Student: The target is the toxin component of a Bacteroidales toxin-antitoxin system: MLRDKEINKILESSSMIVCGYAFMWMEDGNIRIIGLNNPNHALVIRPNGEVLETNMDDVEVEIVIGYWTRNQKYMKEDS

The starting binder is an antibody Fv: VH: QVQLQQSGAELMKPGASVKISCKATGYTSTNYIFAWVKQRPGHGLEWIGEIFPILGITNYNEKFKGKATFTADTSSNTAYMQLSSLTSEDSAVYYCARSDADDPEHEYWGQGTTLTVSS VL: DIQMTQTTSSLSASLGDRVTISCRASQDVGLGVNWYQQKPDGTVKLLIYYRRRLQSGVPSRFSGSGSGTDYSLTISNLEQEDIATYFCQQFYYEESTFGGGTKLEIK

Computed backbone of the complex, before any changes:
């Protein structure tokens, strides 16, 4: 269980939150995703949805990549 | 179940404007997107653009900027497309489609609206 | 802009055949591909979303696949009701695009 301070840092650095997942741009142009309800689980993807690194299971990864694929074009850089 | 009902066929003269409606009924969500599609006789599907009312976003195919204008009335779950300065090139069937931003499995299409532009 | 190219405009096959319809994107669009069926009466239905996910109510003989810029729709055990035109669509970019369509006929 993460401390409240760590959760707040995740929320502050997020570009988008969809269905309990926080999406963050990385400096290399990839995306880091953290489950707010299970923040020990993370996913790193390329913009096209290619998985680079994760400890999420395959079912969760597919759901999260779907959220990214559908919503990324509506995401505002500064919100 | 969501159903989309489009307004009826239109016969128009060149230079006029027309407004086609697309009303969603049944179970609805607030996180939805309307898309508009053109199909000329004997041709494929051509994406005109979309409106995402909750976010206030419209996206247009560059070819249709200045031709098509989208609006929506969220209280009646109705989307509108206005086509201006009509020419014979605008004669086509026009479809609307509605989907959830998070769940494309809930995508539904209207029956089509036939537009004929002739002098 | 992103082009979706279906080089085969018309395809003829026999009942029970396995048919593959191809679609190429000018750029990688990931899971951002849908497949649609348009019946001769004009009715349009979503078949496949997120590249390979089957829409509810669509027979399991339909499947989608692909990676990078190459995508395909496969119909196994072809049936009479599968006479239609099939379109791919990318929805990843702000300006979505359809492929030109592939008309499937039963010989």
């Amino acid at each position: 269980m993460l401390r409240d301070k760590e959760i707040n840092k995740i929320l502050e650095s997020s570009s988008m939150i969809v269905c309990g997942y926080a999406f963050m741009w990385m400096e290399d142009g990839n995306i880091r995703i953290i489950g707010l309800n299970n923040p020990n689980h993370a996913l790193v993807i390329r913009p096209n949805g290619e998985v680079l690194e994760t400890n999420m299971d395959d079912v969760e990864v597919e759901i999260v990549i779907g959220y990214w694929t559908r919503n990324q074009k509506y995401m505002k850089e500064d919100s | 179940q969501v159903q989309l009902q489009q307004s009826g066929a239109e016969l128009m003269k060149p230079g006029a404007s027309v407004k086609i409606s697309c009303k969603a009924t049944g179970y609805t969500s607030t996180n939805y997107i309307f898309a508009w599609v053109k199909q000329r006789p004997g041709h494929g599907l051509e994406w005109i653009g979309e409106i995402f009312p909750i976010l206030g976003i419209t996206n247009y195919n560059e070819k249709f900027k200045g031709k098509a204008t989208f609006t929506a009335d969220t209280s009646s779950n109705t989307a509108y497309m206005q086509l201006s300065s009509l020419t014979s090139e605008d004669s086509a069937v026009y479809y609307c489609a509605r989907s959830d931003a998070d769940d494309p499995e809930h995508e539904y299409w209207g029956q089509g609206t036939t537009l004929t532009v002739s002098s | 802009d992103i082009q979706m190219t279906q080089t085969t405009s018309s395809l003829s096959a026999s009942l029970g055949d396995r048919v593959t319809i191809s679609c190429r994107a000018s750029q990688d669009v990931g899971l951002g591909v849908n497949w649609y069926q348009q019946k001769p009466d004009g009715t349009v239905k979503l078949l496949i979303y997120y590249r390979r996910r089957l829409q509810s109510g669509v027979p399991s003989r339909f499947s989608g696949s692909g990676s990078g810029t190459d995508y395909s729709l496969t119909i196994s055990n072809l049936e009479q009701e599968d006479i239609a035109t099939y379109f791919c669509q990318q929805f990843y970019y702000e300006e979505s695009t359809f492929g030109g369509g592939t008309k499937l006929e039963i010989k």

Where does it sit?

Tutor: Mainly on the target's helical stretch from Glu62 to Tyr74, with Val18, Cys19 and Asn48 nearby. Antibody residues carry H: for heavy or L: for light, numbered sequentially along each chain; unprefixed residues are the target's. Every structure and binding effect here is computed, not measured.

Student: The first candidate is L:G30N/L:E94F. L:Gly30 grazes Asn48, and L:Glu94 grazes Lys73. Is it predicted to bind worse than the start?

Tutor: Yes, far worse, and no reliable pose emerges. Such light contacts explain little, though losing a flexible glycine or putting a bulky ring near Lys73 might be costly.

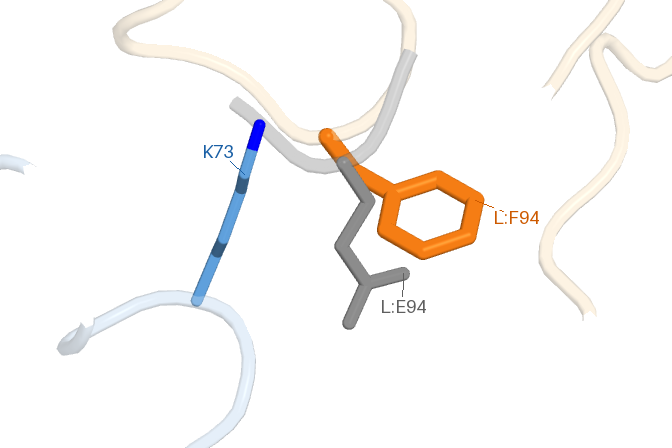
L:E94F near Lys73, laid onto the earlier pose, with the old side chain gray, the new one orange and target residues blue. In every panel, a dashed line is a polar contact in that particular model; the text counts only contacts that most of the models share.

Student: In CDR-L2, L:Tyr50 rests on Gly66 and hydrogen-bonds to its backbone, while L:Ser96 has no steady contact. Does L:Y50F/L:S96E make the modelled binder less effective?

Tutor: No, more effective, and it becomes the running best. L:Phe50 packs against Ile63, Gly66, Tyr67 and Arg70, and L:Glu96 forms a salt bridge with Lys73. L:Arg51 also pairs with Glu62. Closer nonpolar packing and complementary charge may both contribute.

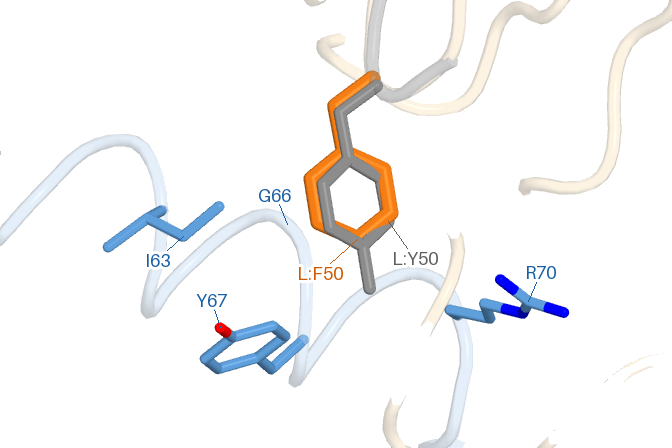
L:Y50F beside Ile63, Gly66, Tyr67 and Arg70, with the old binder laid onto the new pose.

Student: L:R52S/L:E96R replaces residues that form salt bridges with Glu62 and Lys73, respectively. Does it hurt predicted binding?

Tutor: Yes, severely, leaving no dependable pose. Serine removes a positive partner for Glu62, and arginine would bring positive charge toward Lys73. Either could be responsible.

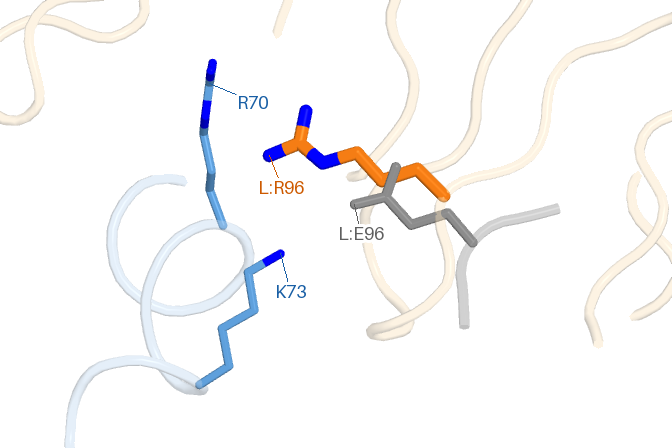
L:E96R with Arg70 and Lys73.

Student: Next is L:R53K/L:F91S/L:Y92I. L:Arg53 pairs with Glu62 and touches Ile63, L:Phe91 packs on Thr69 and Arg70, and L:Tyr92 on Thr69. Is it expected to bind worse than the running best?

Tutor: Yes, worse. L:Lys53 keeps the salt bridge but loses Ile63, L:Ile92 touches Thr69 and Gln72, and L:Ser91 only brushes Lys73. L:Phe50 also loses Ile63 and Tyr67. Thinner packing along the helix is a plausible cause.

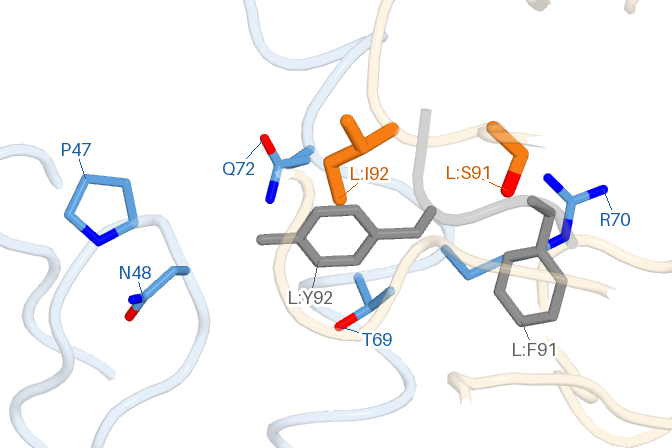
L:Y92I and L:F91S with Asn48, Thr69, Arg70 and Gln72.

Student: H:Asp102 skims Val18 and Cys19, H:Pro104 lies against Tyr67 and Arg70, and L:Phe50 covers its helical patch. Does H:D102Y/H:P104L/L:F50W render the binder less effective in the predictions?

Tutor: Yes, much less, with no trustworthy pose. Every replacement adds bulk, and losing proline may loosen CDR-H3, so crowding or an altered loop could explain it.

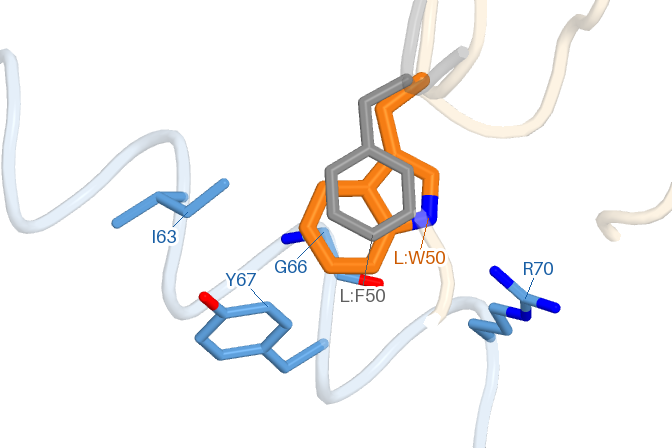
L:F50W laid onto the earlier pose beside Ile63, Gly66, Tyr67 and Arg70.

Student: Take H:D100Q/L:R52N/L:Y92G. H:Asp100 has no steady partner, L:Arg52 pairs with Glu62, and L:Tyr92 packs on Thr69. Does computed binding suffer?

Tutor: Yes, it does. H:Gln100 hardly reaches Arg70, and L:Gly92 trades packing for a backbone hydrogen bond to Gln72. L:Asn52 only grazes Glu62, and L:Arg53 loses its bridge there too, which suggests that charge pairing at Glu62 matters.

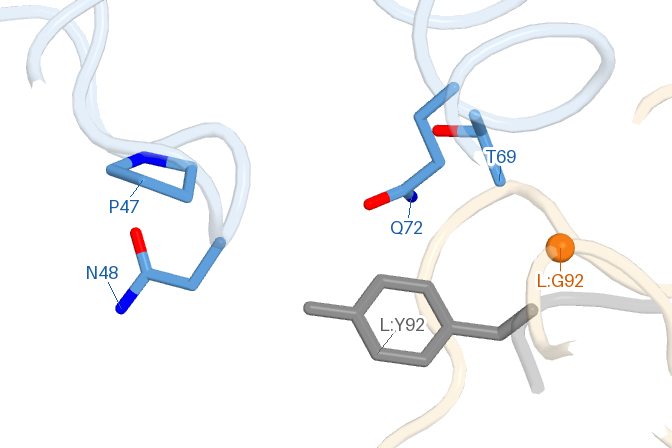
L:Y92G with Pro47, Asn48, Thr69 and Gln72.

Student: H:Ile33 packs on Tyr74, H:Asn59 brushes Lys73 and Tyr74, and L:Phe91 covers Thr69 and Arg70. Is the H:I33L/H:N59V/L:F91L variant predicted to bind worse?

Tutor: Yes, far worse, without a credible pose. Both leucines preserve nonpolar character, so shape may matter here, but no replacement can be singled out.

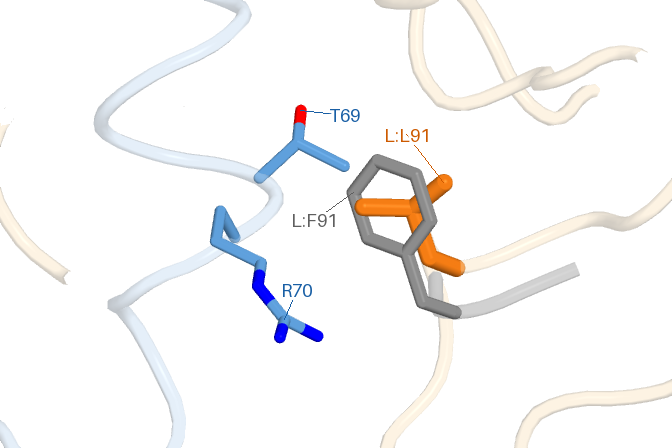
L:F91L with Thr69 and Arg70.

Student: H:Ser99 hydrogen-bonds to Arg70, and L:Leu31 packs on Glu62 and Ile65. Does H:S99R/L:L31V leave the modelled binder less effective?

Tutor: No, about equally effective, so the running best stays. L:Val31 keeps those contacts. H:Arg99 packs on Arg70 but puts like charge near it and Lys73. H:Glu107 gains a salt bridge with Arg70, while L:Phe50 loses some packing. Gains and losses may cancel.

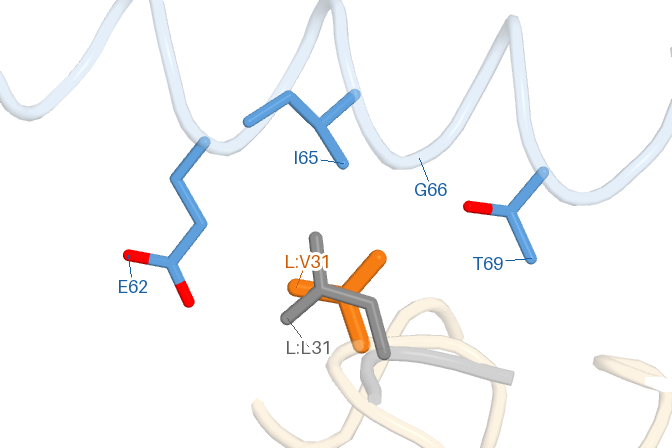
L:L31V with Glu62, Ile65, Gly66 and Thr69.

Student: H:I33V/L:F50Y shortens the isoleucine against Tyr74 and restores a hydroxyl to the ring against Ile63, Gly66, Tyr67 and Arg70. Does that hurt predicted binding?

Tutor: Yes, it hurts. H:Val33 still packs on Tyr74, but L:Tyr50 misses Ile63. The hydroxyl may suit this patch poorly, although the valine could share the blame.

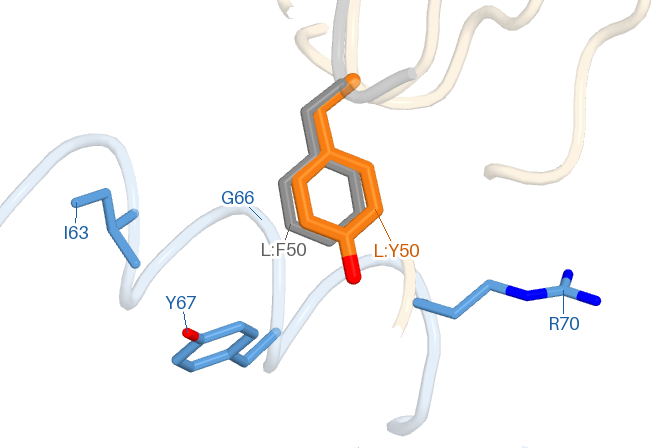
L:F50Y beside Ile63, Gly66, Tyr67 and Arg70.

Student: Now consider H:I33V/H:A101I/L:E94T. H:Ile33 touches Tyr74, H:Ala101 scarcely reaches Asn71, and L:Glu94 packs on Lys73 and bonds to it through the backbone. Is this candidate expected to bind worse?

Tutor: No, better, and all three replacements enter the running best. H:Val33 and L:Thr94 keep the old contacts, while H:Ile101 packs on Val18, Asn71 and Tyr74. H:Asp102 gains a hydrogen bond to the Cys19 backbone. Isoleucine plausibly fills space that alanine leaves empty, though its effect isn't isolated. Valine's presence here also points to the tyrosine as the previous candidate's problem.

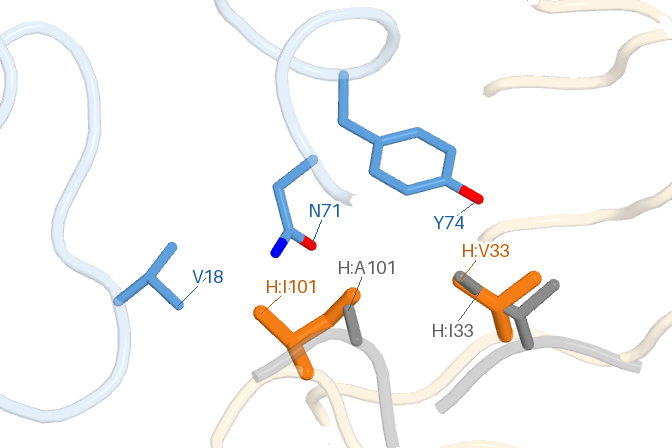
H:A101I and H:I33V with Val18, Asn71 and Tyr74.

Student: H:Ser99 now only grazes Arg70, and L:Val33 has no steady contact. Does H:S99R/L:V33L make the binder less effective in the model?

Tutor: No, about equally effective, and neither replacement is kept. H:Arg99 packs on Arg70 despite their like charges and hydrogen-bonds to Tyr74, while L:Leu33 stays off the target. H:Glu107 again pairs with Arg70, but L:Arg51 loses Glu62, perhaps offsetting the gain.

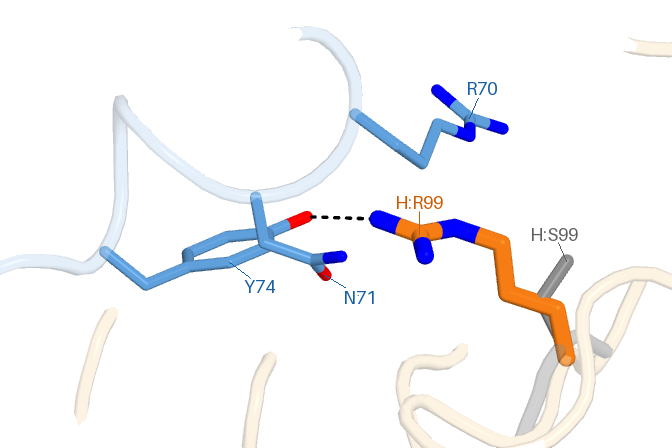
H:S99R with Arg70, Asn71 and Tyr74.

Student: H:Glu50 forms a salt bridge with Lys73 and a hydrogen bond with Tyr74. H:Ile101 meets Val18, Asn71 and Tyr74, and L:Tyr92 meets Thr69. Does H:E50D/H:I101F/L:Y92L harm computed binding?

Tutor: Yes, it harms it. Yet H:Asp50 and H:Phe101 retain the same partners, and L:Leu92 swaps Thr69 packing for a backbone hydrogen bond to Gln72. The contacts don't clearly explain the decline.

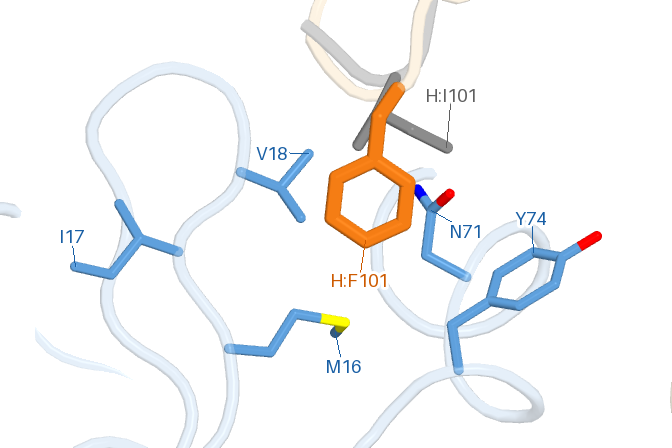
H:I101F with Val18, Asn71 and Tyr74.

Student: H:D103I/L:F50V replaces an aspartate that skims Cys19 and the ring that spans Ile63 to Arg70. Is it predicted to bind worse than the running best?

Tutor: Yes, far worse, and the pose shifts. H:Ile103 finds no steady partner, L:Val50 touches only Thr69, and both H:Val33 and H:Ile101 lose Tyr74. Valine may be too small to seat the antibody as phenylalanine does.

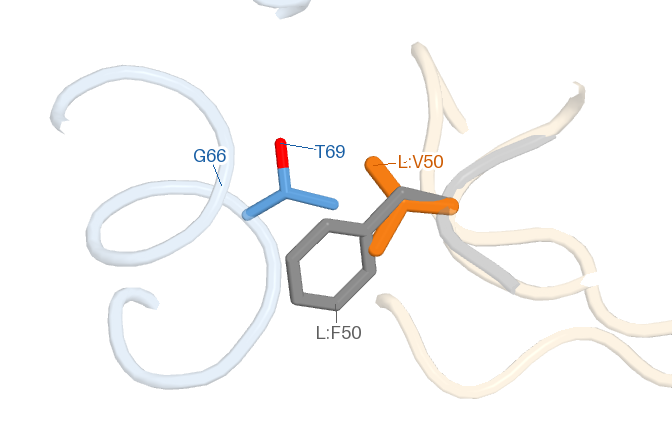
L:F50V with Gly66 and Thr69, the old binder laid onto the new pose.

Student: H:I101N/L:F50H changes the side chain against Val18, Asn71 and Tyr74, along with that same ring on the helix. Is the modelled binder less effective?

Tutor: Yes, much less, and no convincing pose remains. Both replacements put polar groups where nonpolar side chains pack, and burying them without good hydrogen-bond partners would likely be costly.

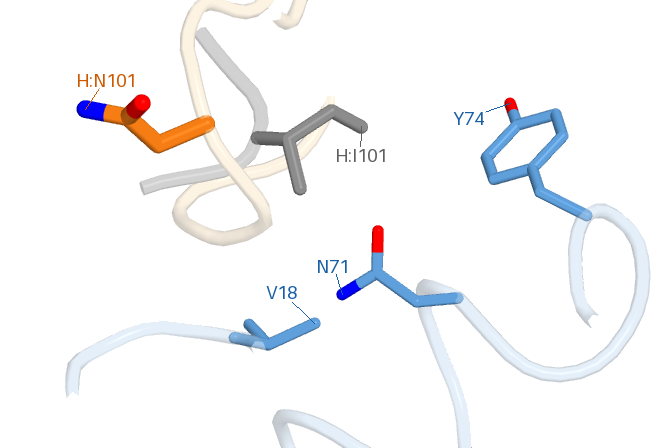
H:I101N laid onto the earlier pose near Val18, Asn71 and Tyr74.

Student: L:Leu31 packs on Glu62, Ile65 and Gly66, and L:Phe91 on Thr69 and Arg70. Does L:L31F/L:F91S hurt predicted binding?

Tutor: Yes, greatly. L:Phe31 retains only Ile65, and L:Ser91 again just brushes Lys73. CDR-H3 also loses contacts with Val18 and Cys19. Every candidate replacing L:Phe91 so far declines, suggesting that its ring matters, though it never changes alone.

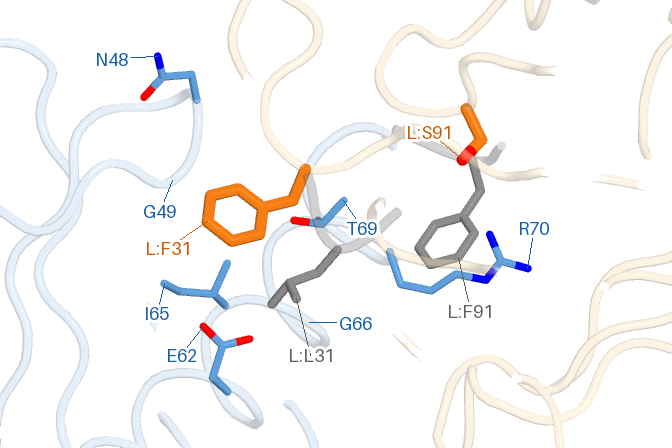
L:L31F and L:F91S with Glu62, Ile65, Gly66, Thr69 and Arg70.

Student: H:Ser99 still only grazes Arg70, and L:Gln55 has no steady contact. Is the H:S99R/L:Q55A variant expected to bind worse?

Tutor: No, better, and it becomes the running best. H:Arg99 packs on Arg70 and hydrogen-bonds to Asn71 and Tyr74. H:Glu107 pairs with Arg70, perhaps easing the repulsion between the arginines. L:Ala55 stays off the target. Since H:S99R brings no net gain with its other partners, the alanine may help indirectly, but the contacts don't show how.

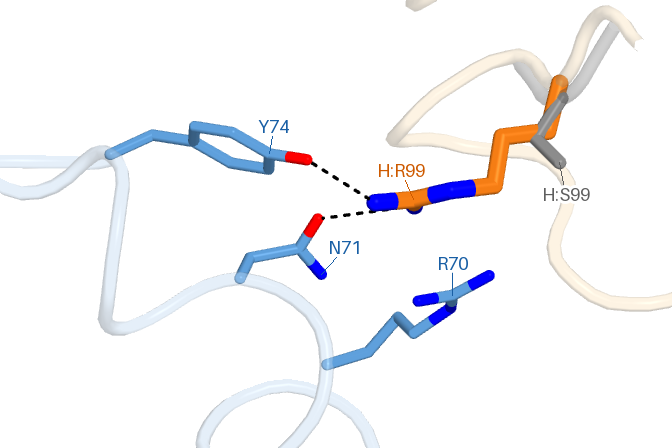
H:S99R with Arg70, Asn71 and Tyr74.

Student: Which design is best overall?

Tutor: That one, carrying H:I33V/H:S99R/H:A101I and L:Y50F/L:Q55A/L:E94T/L:S96E. It has a confidently modelled interface and is predicted to bind far better than the start: VH: QVQLQQSGAELMKPGASVKISCKATGYTSTNYVFAWVKQRPGHGLEWIGEIFPILGITNYNEKFKGKATFTADTSSNTAYMQLSSLTSEDSAVYYCARRDIDDPEHEYWGQGTTLTVSS VL: DIQMTQTTSSLSASLGDRVTISCRASQDVGLGVNWYQQKPDGTVKLLIYFRRRLASGVPSRFSGSGSGTDYSLTISNLEQEDIATYFCQQFYYTEETFGGGTKLEIK

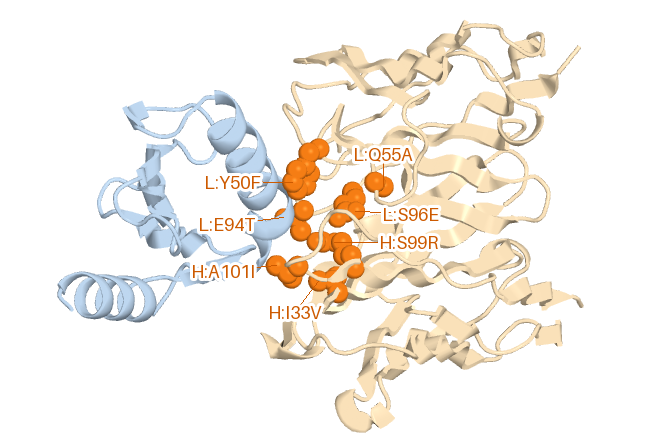
The whole final complex, with the target pale blue, the binder pale orange and side chains that differ from the start as orange spheres.

Student: So what does this target want from a binder?

Tutor: The predictions favor nonpolar packing along the helix, flanked by matching charges. L:Phe50 covers Ile63, Gly66, Tyr67 and Arg70, L:Phe91 covers Thr69 and Arg70, and a modest aliphatic side chain at L:31 meets Ile65. H:Ile101 reaches Val18, Asn71 and Tyr74, while H:Val33, H:Phe52 and H:Ile57 also pack around Tyr74.

For charge, they favor L:Arg51, L:Arg52 and L:Arg53 facing Glu62, with H:Glu50, H:Glu107 and L:Glu96 facing Lys73 and Arg70. H:Arg99 can add hydrogen bonds, but its benefit seems to depend on the accompanying replacement.

They disfavor candidates that resize L:Phe50 or make it polar, replace L:Phe91 or L:Tyr92, put asparagine or phenylalanine at H:101, remove the charge at L:52, or reverse it at L:96. Because replacements always come in groups, these preferences are inferences, best supported where several candidates agree.